How does an antibody grip a surface where charged side chains sit among greasy ones? Burying hydrocarbon pays, but burying an unpartnered charge costs. That is the problem posed by our site on a DUF4363 family protein from Ammoniphilus sp. CFH 90114. Every structure and binding effect here is a model's presumably reasonable guess, not a measurement.

Target: MLLVSCVNPFKVPMTEQQDIKSWILKAEKEISKDNWREAQKIGNELSDGWGSIRKRISLNASSDEMTQMDIAIEQFKVYVKEEDKTVALAEVERLKQLWQTLASL

Starting antibody Fv: VH: QVQLVESGGGVVQPGRSLRLSCAASGFTFRKYVMHWVRQAPGKGLEWVAVIGVNPNTKYYTDSVKGRFTISRDNSKNTLYLQMNTLRAEDTAVYYCARDQLISRGGYWYYLEVWGKGTTVTVSS VL: DIQMTQSPSSLSASVGDRVTITCRASQSIRSYLNWYQQKPGKAPKLLIYAASSLQSGVPSRFSGSGSGTDFTLTISSLQPEDFATYYCQQDYDFPYTFGGGTKVEIK

This is the structural model for those sequences.
């Protein structure tokens, strides 16, 4: 049944922005469990997802914020490949903070 | 209320320059991403350029790169399009358009507010 | 550049008809597709964003569907005020691109 307010009001497509947030959160979980193969997959998803929306985000972000996010994703992939849990989790926290700034309402 | 008014159009010869202006009112101009979109006589819409909230962030359609410069003056609530080395193919109505404010509960972009357009005719 | 192919280029229909306009992207644009309506001598007006989300104030007879490369705008019961040209536009990547437009004429 469609309500008066909208056609399909409760079915909004997922954005890459929502995907990125969910992958950052999942990365914390997987690294905490030593699931390094899954963490590497997440690193690739983050890199691809960021690349697809980077130009759009840049319209509302500083050059500094854009560069910091670029670096953070690449460093995360390195730390995950090295299976360095302490540094990888610290980078996840940095990714959370950078993303909050870039995607905040 | 919210209004965009373009000006600066006219008839010019190929190779000449023209600067379009878009006066914005009724909203906090500096917070919005702004665009130029053009429409040649009897043709469809063509996106031309965008300028970010950071005025140094700019993107252009390929056919105008190196010839057109989008800019903004937030103290005057005005968007500009400097058009150099004009060609007959640049003949069009030029629309100023405001993107939606992406912080409004979504991450979706669309050209929410449009001006009425200003006409540029490039004829030899 | 992402090319947007829109069909048909024009159509004629009667008041009350169901009208369907299609738009195809040259590569996946997920749901980053908007639909605009333009009446002669006027600026375009947004109808639908995010492929299927109806803009506030737009009549519910308009609906959008699709994802990836194939998208559809549907007018369930055409009204006299729907005589206009309709454009799809992708905002997935720069440069943003529009389809060639579909002119809808009422018989």
């Amino acid at each position: 049944m469609l309500l008066v307010s909208c056609v399909n009001p409760f079915k909004v497509p997922m954005t890459e922005q929502q995907d990125i947030k969910s992958w950052i959160l999942k990365a914390e979980k997987e690294i905490s469990k030593d699931n390094w193969r899954e963490a590497q997959k997440i690193g690739n998803e983050l890199s691809d997802g960021w690349g697809s929306i980077r130009k759009r985000i840049s319209l509302n972000a500083s050059s500094d914020e854009m560069t910091q996010m670029d670096i953070a994703i690449e460093q995360f992939k390195v730390y995950v490949k090295e299976e360095d849990k302490t540094v990888a989790l610290a980078e996840v926290e940095r990714l959370k903070q950078l993303w909050q700034t870039l995607a905040s309402l | 209320q919210v209004q965009l008014v373009e000006s600066g159009g006219g008839v010019v010869q190929p190779g000449r320059s023209l600067r379009l202006s878009c006066a914005a009112s009724g909203f906090t101009f500096r917070k919005y991403v702004m665009h130029w979109v053009r429409q040649a006589p009897g043709k469809g819409l063509e996106w031309v350029a965008v300028i970010g909230v950071n005025p140094n962030t700019k993107y252009y359609t390929d056919s105008v790169k190196g010839r057109f410069t989008i800019s903004r003056d937030n103290s005057k609530n005005t968007l500009y399009l400097q058009m150099n080395t004009l060609r007959a193919e640049d003949t069009a109505v030029y629309y100023c358009a405001r993107d939606q404010l992406i912080s409004r509960g979504g991450y979706w972009y669309y050209l929410e507010v449009w001006g009425k357009g200003t006409t540029v005719t490039v004829s030899s | 550049d992402i090319q947007m192919t829109q069909s048909p280029s024009s159509l004629s229909a009667s008041v009350g008809d169901r009208v369907t306009i299609t738009c195809r992207a040259s590569q996946s644009i997920r749901s980053y597709l908007n639909w605009y309506q333009q009446k002669p001598g006027k600026a375009p007006k947004l109808l639908i964003y995010a492929a299927s989300s109806l803009q506030s104030g737009v009549p519910s007879r308009f609906s959008g569907s699709g994802s990836g490369t194939d998208f559809t705008l549907t007018i369930s019961s055409l009204q006299p005020e729907d005589f206009a040209t309709y454009y799809c536009q992708q905002d997935y990547d720069f440069p943003y691109t529009f389809g060639g437009g579909t002119k809808v004429e009422i018989k």

Numbering is sequential along each chain. H: and L: mark the antibody's heavy and light chains, and unprefixed residues are the target's. Each design modifies the incumbent, the best so far.

Problem: Should we prioritize H:Lys31Glu/H:Ser103Asp/H:Tyr109Glu/L:Arg30Asp? H:Lys31 has no steady contact, H:Ser103 touches Leu105, H:Tyr109 touches Arg56, and L:Arg30 forms salt bridges with Glu16 and Asp19.

Solution: No, predicted binding falls. The pose shifts, and L:Asp30 rests on Thr15 without those bridges. An acid probably suits this acidic patch poorly, though any of the substitutions could contribute.

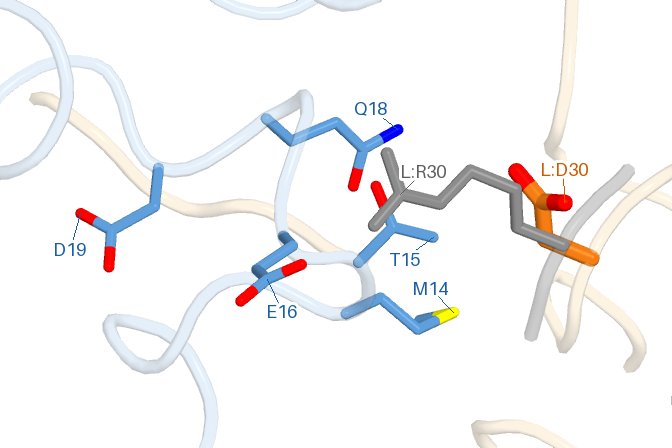
L:Arg30Asp near Thr15, Glu16 and Asp19, with the old side chain gray, the new one orange and target residues blue. These views use one predicted model apiece and draw its polar contacts as dashes; the text counts only contacts that most of the models share.

Problem: Does H:Ser103Ala/L:Phe94Tyr help, hurt or do neither? H:Ser103 meets Leu105, while L:Phe94 lies against Lys55 and Leu59.

Solution: It hurts, by prediction. H:Ala103 keeps its contact, but L:Tyr94 loses Lys55. The added hydroxyl may fit this greasy spot poorly.

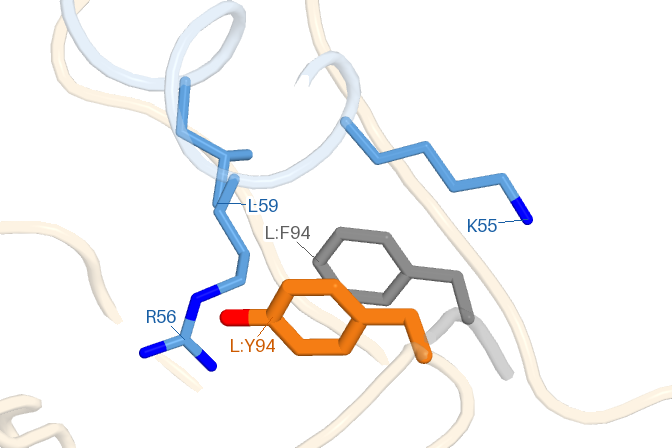
L:Phe94Tyr beside Lys55, Arg56 and Leu59.

Problem: Is H:Tyr107Ile/L:Asp91Ser predicted to improve on the incumbent? H:Tyr107 rests on Gln17, and L:Asp91 grazes Arg56.

Solution: Yes, and it becomes the incumbent. H:Ile107 contacts Gln17, Ile53, Arg56 and Ile57, and its backbone hydrogen-bonds to Arg56. A branched hydrocarbon plausibly nestles against these isoleucines better than a ring. L:Ser91 still only grazes Arg56, but may share the credit.

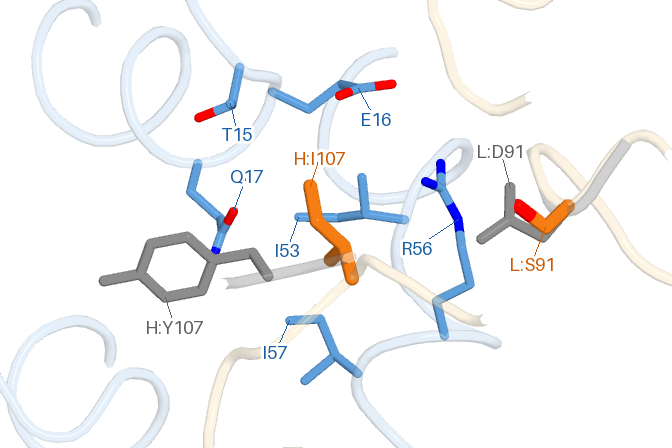
H:Tyr107Ile/L:Asp91Ser near Gln17, Ile53, Arg56 and Ile57, with the old binder laid onto the new pose.

Problem: Would H:Tyr59Thr/L:Tyr92Phe make the complex more or less stable? H:Tyr59 covers Lys55 and Leu59 and hydrogen-bonds to Ser58. L:Tyr92 bonds to Arg56 through its backbone.

Solution: Less stable, the model predicts. L:Phe92 keeps the backbone bond, but H:Thr59 has no steady contact, probably because threonine is too short.

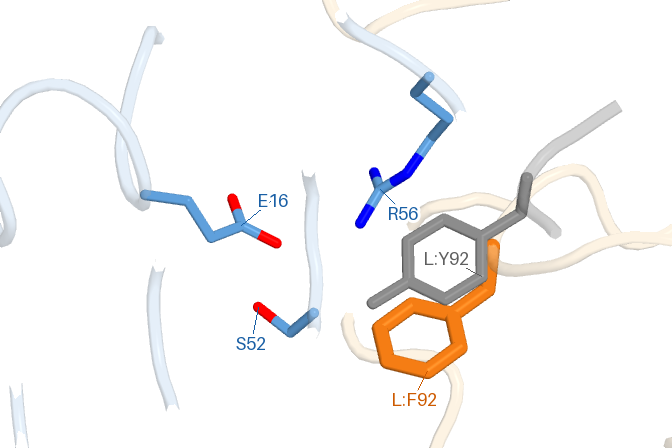
L:Tyr92Phe near Glu16, Ser52 and Arg56.

Problem: What should H:Thr57Val/H:Ile107Tyr do to binding strength? H:Thr57 touches Ser58 and Leu59, and H:Ile107 sits against Ile53 and Ile57.

Solution: Probably weaken it, according to the prediction. H:Val57 keeps both contacts, whereas H:Tyr107 trades the isoleucines for Thr15. This supports an aliphatic preference at H:107.

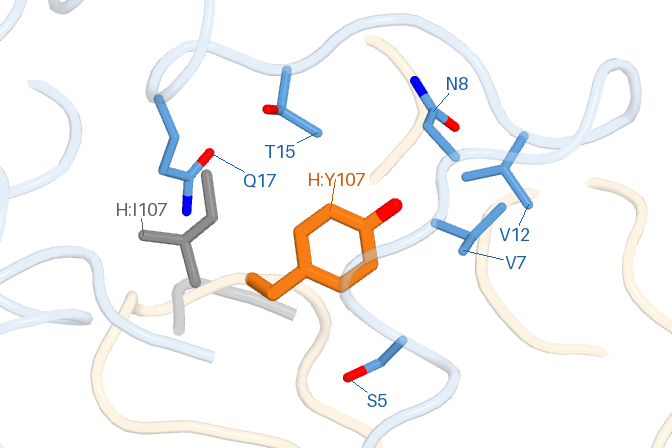
H:Ile107Tyr near Val12, Thr15 and Gln17, with the old binder laid onto the new pose.

Problem: Does H:Ser103Ala/H:Gly106Ile improve complementarity? H:Ser103 now brushes Asn60, and H:Gly106 brushes Gln17, Arg56 and Ile57.

Solution: No, modelled binding worsens. Both new side chains reach Phe10, so the contacts offer no clear explanation.

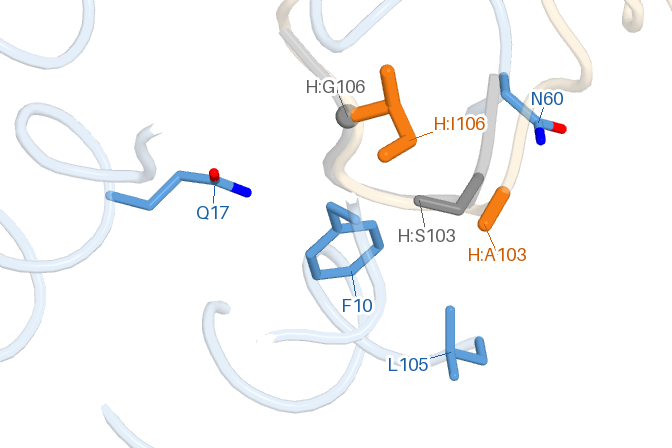
H:Ser103Ala/H:Gly106Ile near Phe10, Gln17 and Asn60.

Problem: Is H:Ile102Thr/H:Gly105Val worth prioritizing? The backbones of H:Ile102 and H:Gly105 hydrogen-bond to Asn60 and Gln17, respectively.

Solution: No, expected binding falls. H:Thr102 still bonds to Asn60, but H:Val105 loses touch and H:Arg104 loses its salt bridge to Glu65. The loop may need glycine's small size or flexibility.

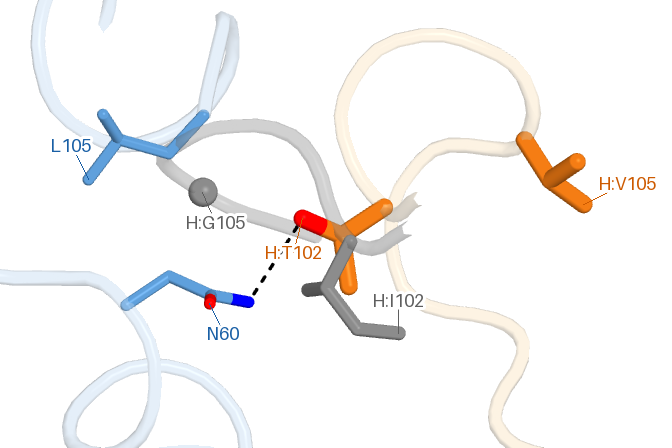
H:Ile102Thr/H:Gly105Val near Asn60 and Leu105, with the old binder laid onto the new pose.

Problem: How would you rate H:Ile51Glu/H:Thr57Trp/L:Tyr92Arg/L:Phe94Gln? H:Ile51 grazes Leu59, H:Thr57 and L:Phe94 press against it, and L:Tyr92's backbone bonds to Arg56.

Solution: It hurts badly in the model. H:Trp57 gains Ser63 and Met66, but both it and L:Gln94 give up Leu59, and L:Arg92 brings positive charge beside Arg56. Lost packing and repulsion are plausible causes.

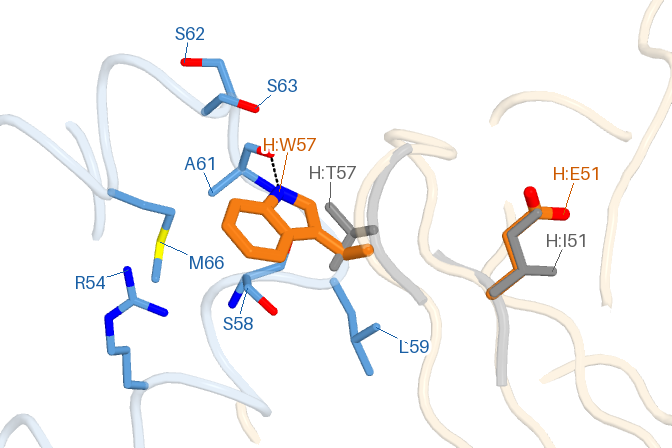
H:Ile51Glu/H:Thr57Trp near Ser58, Leu59, Ser63 and Met66.

Problem: Is H:Thr57Phe/H:Tyr59Phe/H:Ile107Pro/L:Tyr96Lys a predicted improvement? H:Thr57 and H:Tyr59 contact Ser58 and Leu59, H:Ile107 meets Ile53, Arg56 and Ile57, and L:Tyr96 skims Arg56.

Solution: No, a large step backward. H:Phe57 leaves Leu59, H:Phe59 loses the hydrogen bond to Ser58, and H:Pro107 touches only Thr15. L:Lys96 finds no steady partner. These losses probably add up.

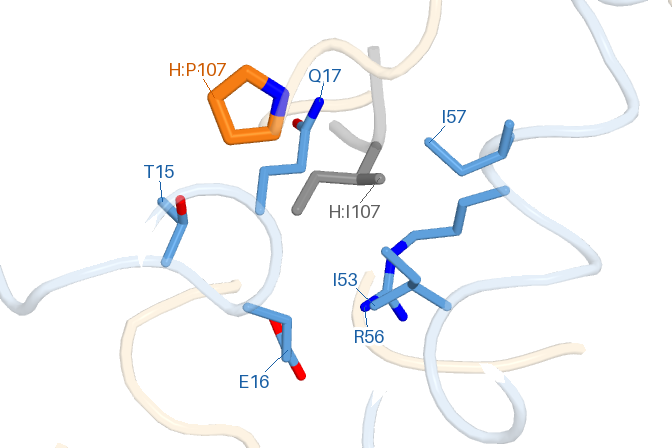
H:Ile107Pro near Thr15, Ile53, Arg56 and Ile57.

Problem: With H:Ile102Ser/H:Ile107Leu/H:Tyr109Leu/L:Tyr96Trp, is the complex more or less stable? H:Ile102's backbone bonds to Asn60, H:Ile107 meets Ile53 and Ile57, H:Tyr109 contacts Arg56 and Leu59, and L:Tyr96 skims Arg56.

Solution: More stable, by prediction, making this the incumbent. H:Ser102 bonds to Asn60, and H:Leu107 keeps isoleucine's contacts while adding Glu16. H:Leu109 retains only packing against Arg56, and L:Trp96 has no steady contact. H:Asn54 and H:Thr57 gain hydrogen bonds to the backbones of Leu59 and Ser58. The fit may be closer overall, but no single substitution can claim it.

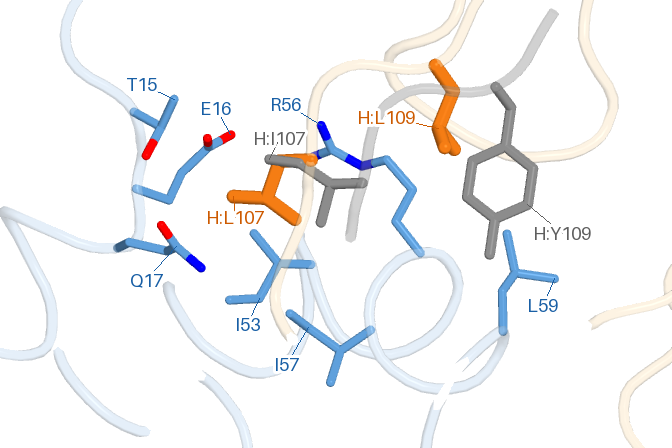
H:Ile107Leu/H:Tyr109Leu near Glu16, Ile53, Arg56, Ile57 and Leu59.

Problem: What would H:Val33Ala/H:Tyr59Leu/H:Leu107Phe/L:Arg30Lys do to binding? H:Val33 and H:Tyr59 flank Leu59, H:Leu107 contacts Ile53, Arg56 and Ile57, and L:Arg30 pairs with Asp19.

Solution: Weaken it greatly, the model suggests. H:Ala33 and H:Leu59 lose their hold on Leu59, H:Phe107 exchanges Ile53 and Arg56 for Trp99, and L:Lys30 pairs with Glu16 instead. Both hydrophobic patches seem less well served.

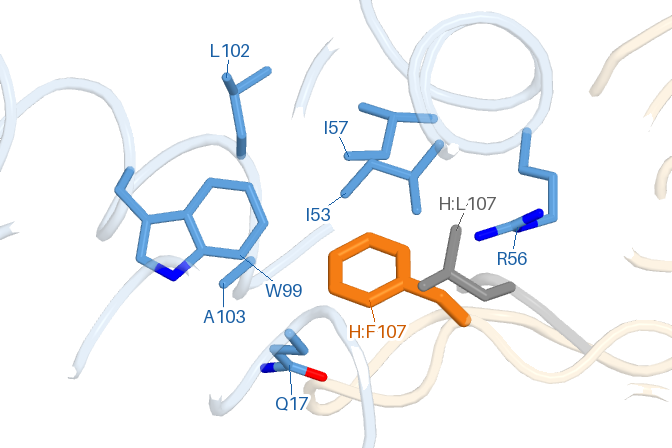
H:Leu107Phe near Ile53, Arg56, Ile57 and Trp99.

Problem: Does H:Tyr110Phe/L:Arg30Tyr make the surfaces fit better? H:Tyr110 has no steady contact, while L:Arg30 bonds to Met14's backbone and pairs with Asp19.

Solution: No, predicted binding worsens. H:Phe110 stays uninvolved. L:Tyr30 lies along Met14, Thr15 and Glu16 and hydrogen-bonds to Asp19, probably a poor replacement for a salt bridge.

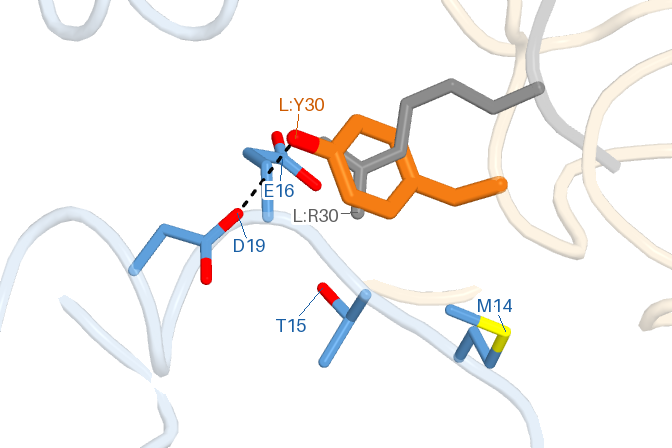
L:Arg30Tyr beside Met14, Thr15, Glu16 and Asp19.

Problem: Should we prioritize H:Arg104Tyr/L:Tyr92Trp? H:Arg104 pairs with Glu65 and bonds to the backbones of Asn60 and Thr101. L:Tyr92's backbone bonds to Arg56.

Solution: No, computed binding falls. L:Trp92 adds packing against Glu16, Ser52 and Arg56, but H:Tyr104 holds nothing steadily. Losing arginine's polar network likely outweighs the gain.

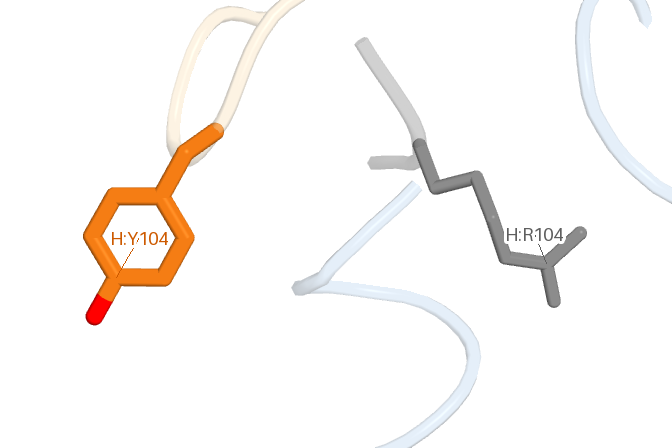
H:Arg104Tyr, with the old binder laid onto the new pose and no target residue close enough to draw.

Problem: Is H:Tyr59Trp/H:Gly105Thr helpful, harmful or neutral? H:Tyr59 holds Lys55, Ser58 and Leu59, and H:Gly105's backbone bonds to Gln17 and Leu102.

Solution: Very harmful, by prediction. H:Trp59 keeps only Lys55, H:Thr105 loses both bonds, and H:Leu107 lets go of Arg56. Extra bulk may be unwelcome at either position.

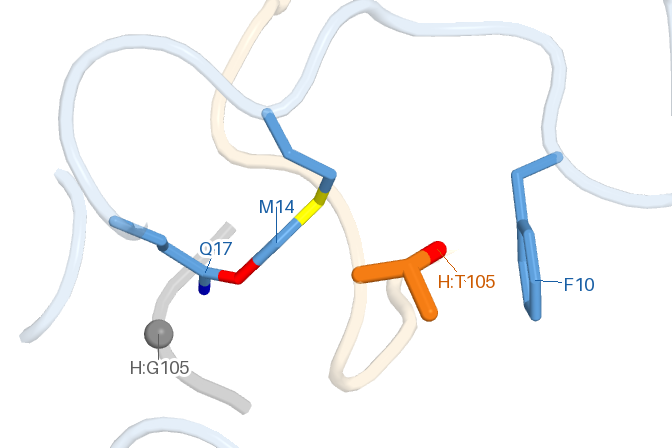
H:Gly105Thr near Phe10, Met14 and Gln17, with the old binder laid onto the new pose.

Problem: Is H:Leu107Tyr/L:Arg30Lys/L:Ser31Lys/L:Tyr92Asp predicted to beat the incumbent? H:Leu107 contacts Ile53, Arg56 and Ile57, L:Arg30 pairs with Asp19, L:Ser31 touches Pro13, and L:Tyr92's backbone bonds to Arg56.

Solution: No, it falls far behind. The pose shifts, H:Tyr107 reaches toward Phe10 through Pro13, and both lysines touch Met14 without forming salt bridges. L:Asp92 keeps the backbone bond. Positive charge alone apparently cannot replace arginine, and the ring may again fit poorly.

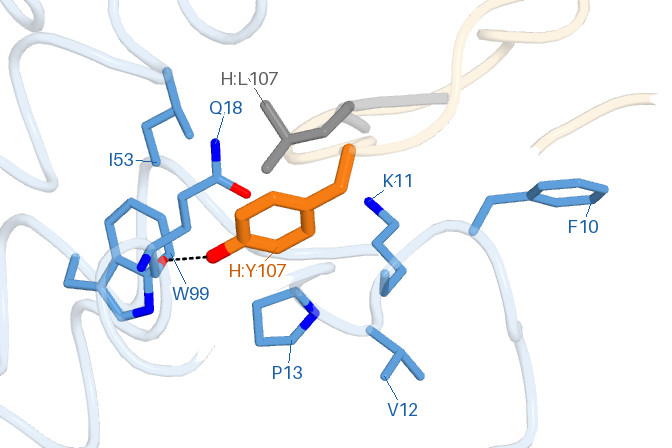
H:Leu107Tyr near Phe10, Lys11, Val12, Pro13 and Ile53.

Problem: Would H:Ser102Phe/L:Tyr32Phe stabilize or destabilize the complex? H:Ser102 hydrogen-bonds to Asn60, and L:Tyr32 to Glu16.

Solution: The model makes it much less stable. H:Phe102 meets Leu105 and L:Phe32 still lies against Glu16 and Arg56, but both hydrogen bonds vanish, as do H:Arg104's bonds to the target backbone. The hydroxyls probably matter.

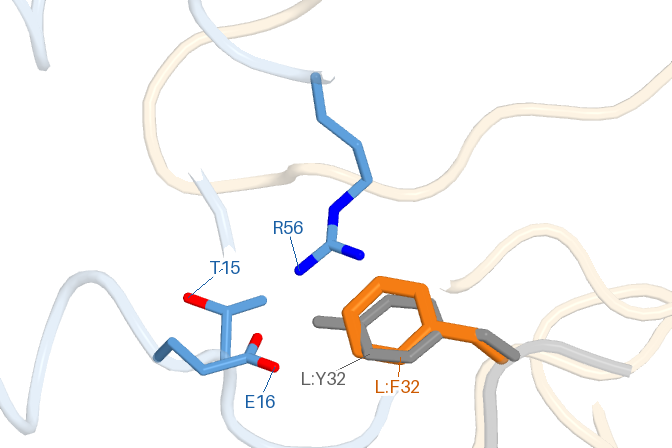
L:Tyr32Phe beside Thr15, Glu16 and Arg56.

Problem: What do you expect of H:Gly105Ala/H:Leu107Ser? H:Gly105 bonds to Gln17 and Leu102, and H:Leu107 contacts Ile53, Arg56 and Ile57.

Solution: Much weaker predicted binding. H:Ala105 merely brushes the target, and H:Ser107 has no steady contact. Even a methyl may disturb the loop, while serine is probably too small and polar.

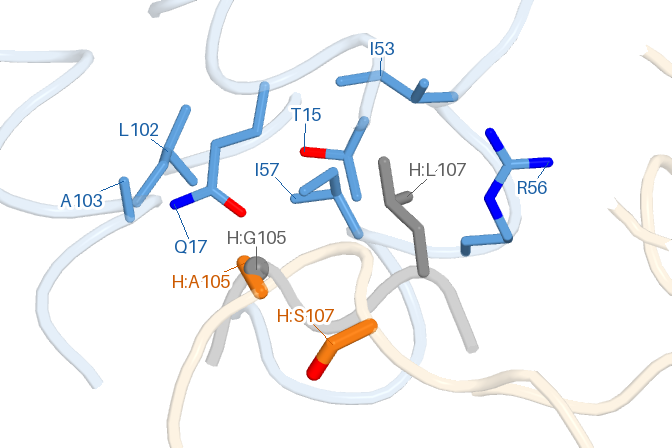
H:Gly105Ala/H:Leu107Ser near Gln17, Ile53, Ile57 and Leu102.

The best design overall carries H:Ile102Ser/H:Tyr107Leu/H:Tyr109Leu/L:Asp91Ser/L:Tyr96Trp. It has a confidently modelled interface and is predicted to bind far better than the start.

Its sequence: VH: QVQLVESGGGVVQPGRSLRLSCAASGFTFRKYVMHWVRQAPGKGLEWVAVIGVNPNTKYYTDSVKGRFTISRDNSKNTLYLQMNTLRAEDTAVYYCARDQLSSRGGLWLYLEVWGKGTTVTVSS VL: DIQMTQSPSSLSASVGDRVTITCRASQSIRSYLNWYQQKPGKAPKLLIYAASSLQSGVPSRFSGSGSGTDFTLTISSLQPEDFATYYCQQSYDFPWTFGGGTKVEIK

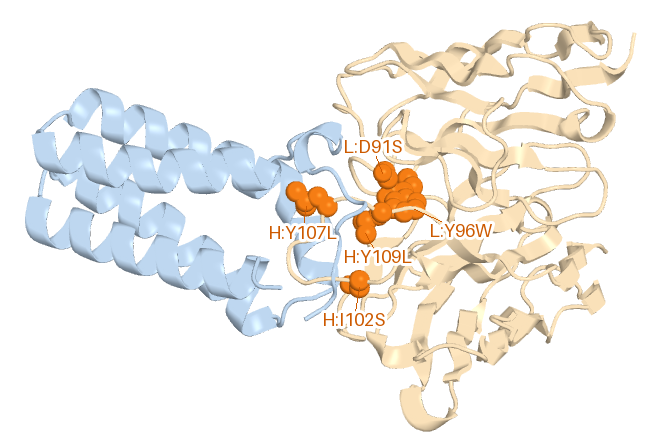
The final complex, with the target pale blue, the binder pale orange and side chains that differ from the start as orange spheres.

So what does this target want? Substitutions always come in groups here, so each preference is an inference. The predictions favor a branched aliphatic side chain, leucine or isoleucine, at H:107 against Ile53 and Ile57. Around Leu59 they favor keeping H:Val33, H:Thr57, H:Tyr59 and L:Phe94. On the polar side, they favor arginine at L:30 for Asp19 and at H:104 for Glu65, tyrosine at L:32 for Glu16, a hydrogen bond from H:102 to Asn60, and glycine at H:105.

They argue against rings, proline or serine at H:107, any side chain at H:105, bulk at H:57, an acid at L:30 and positive charge at L:92 beside Arg56. Above all, they discourage trading an established salt bridge or hydrogen bond merely for more contact.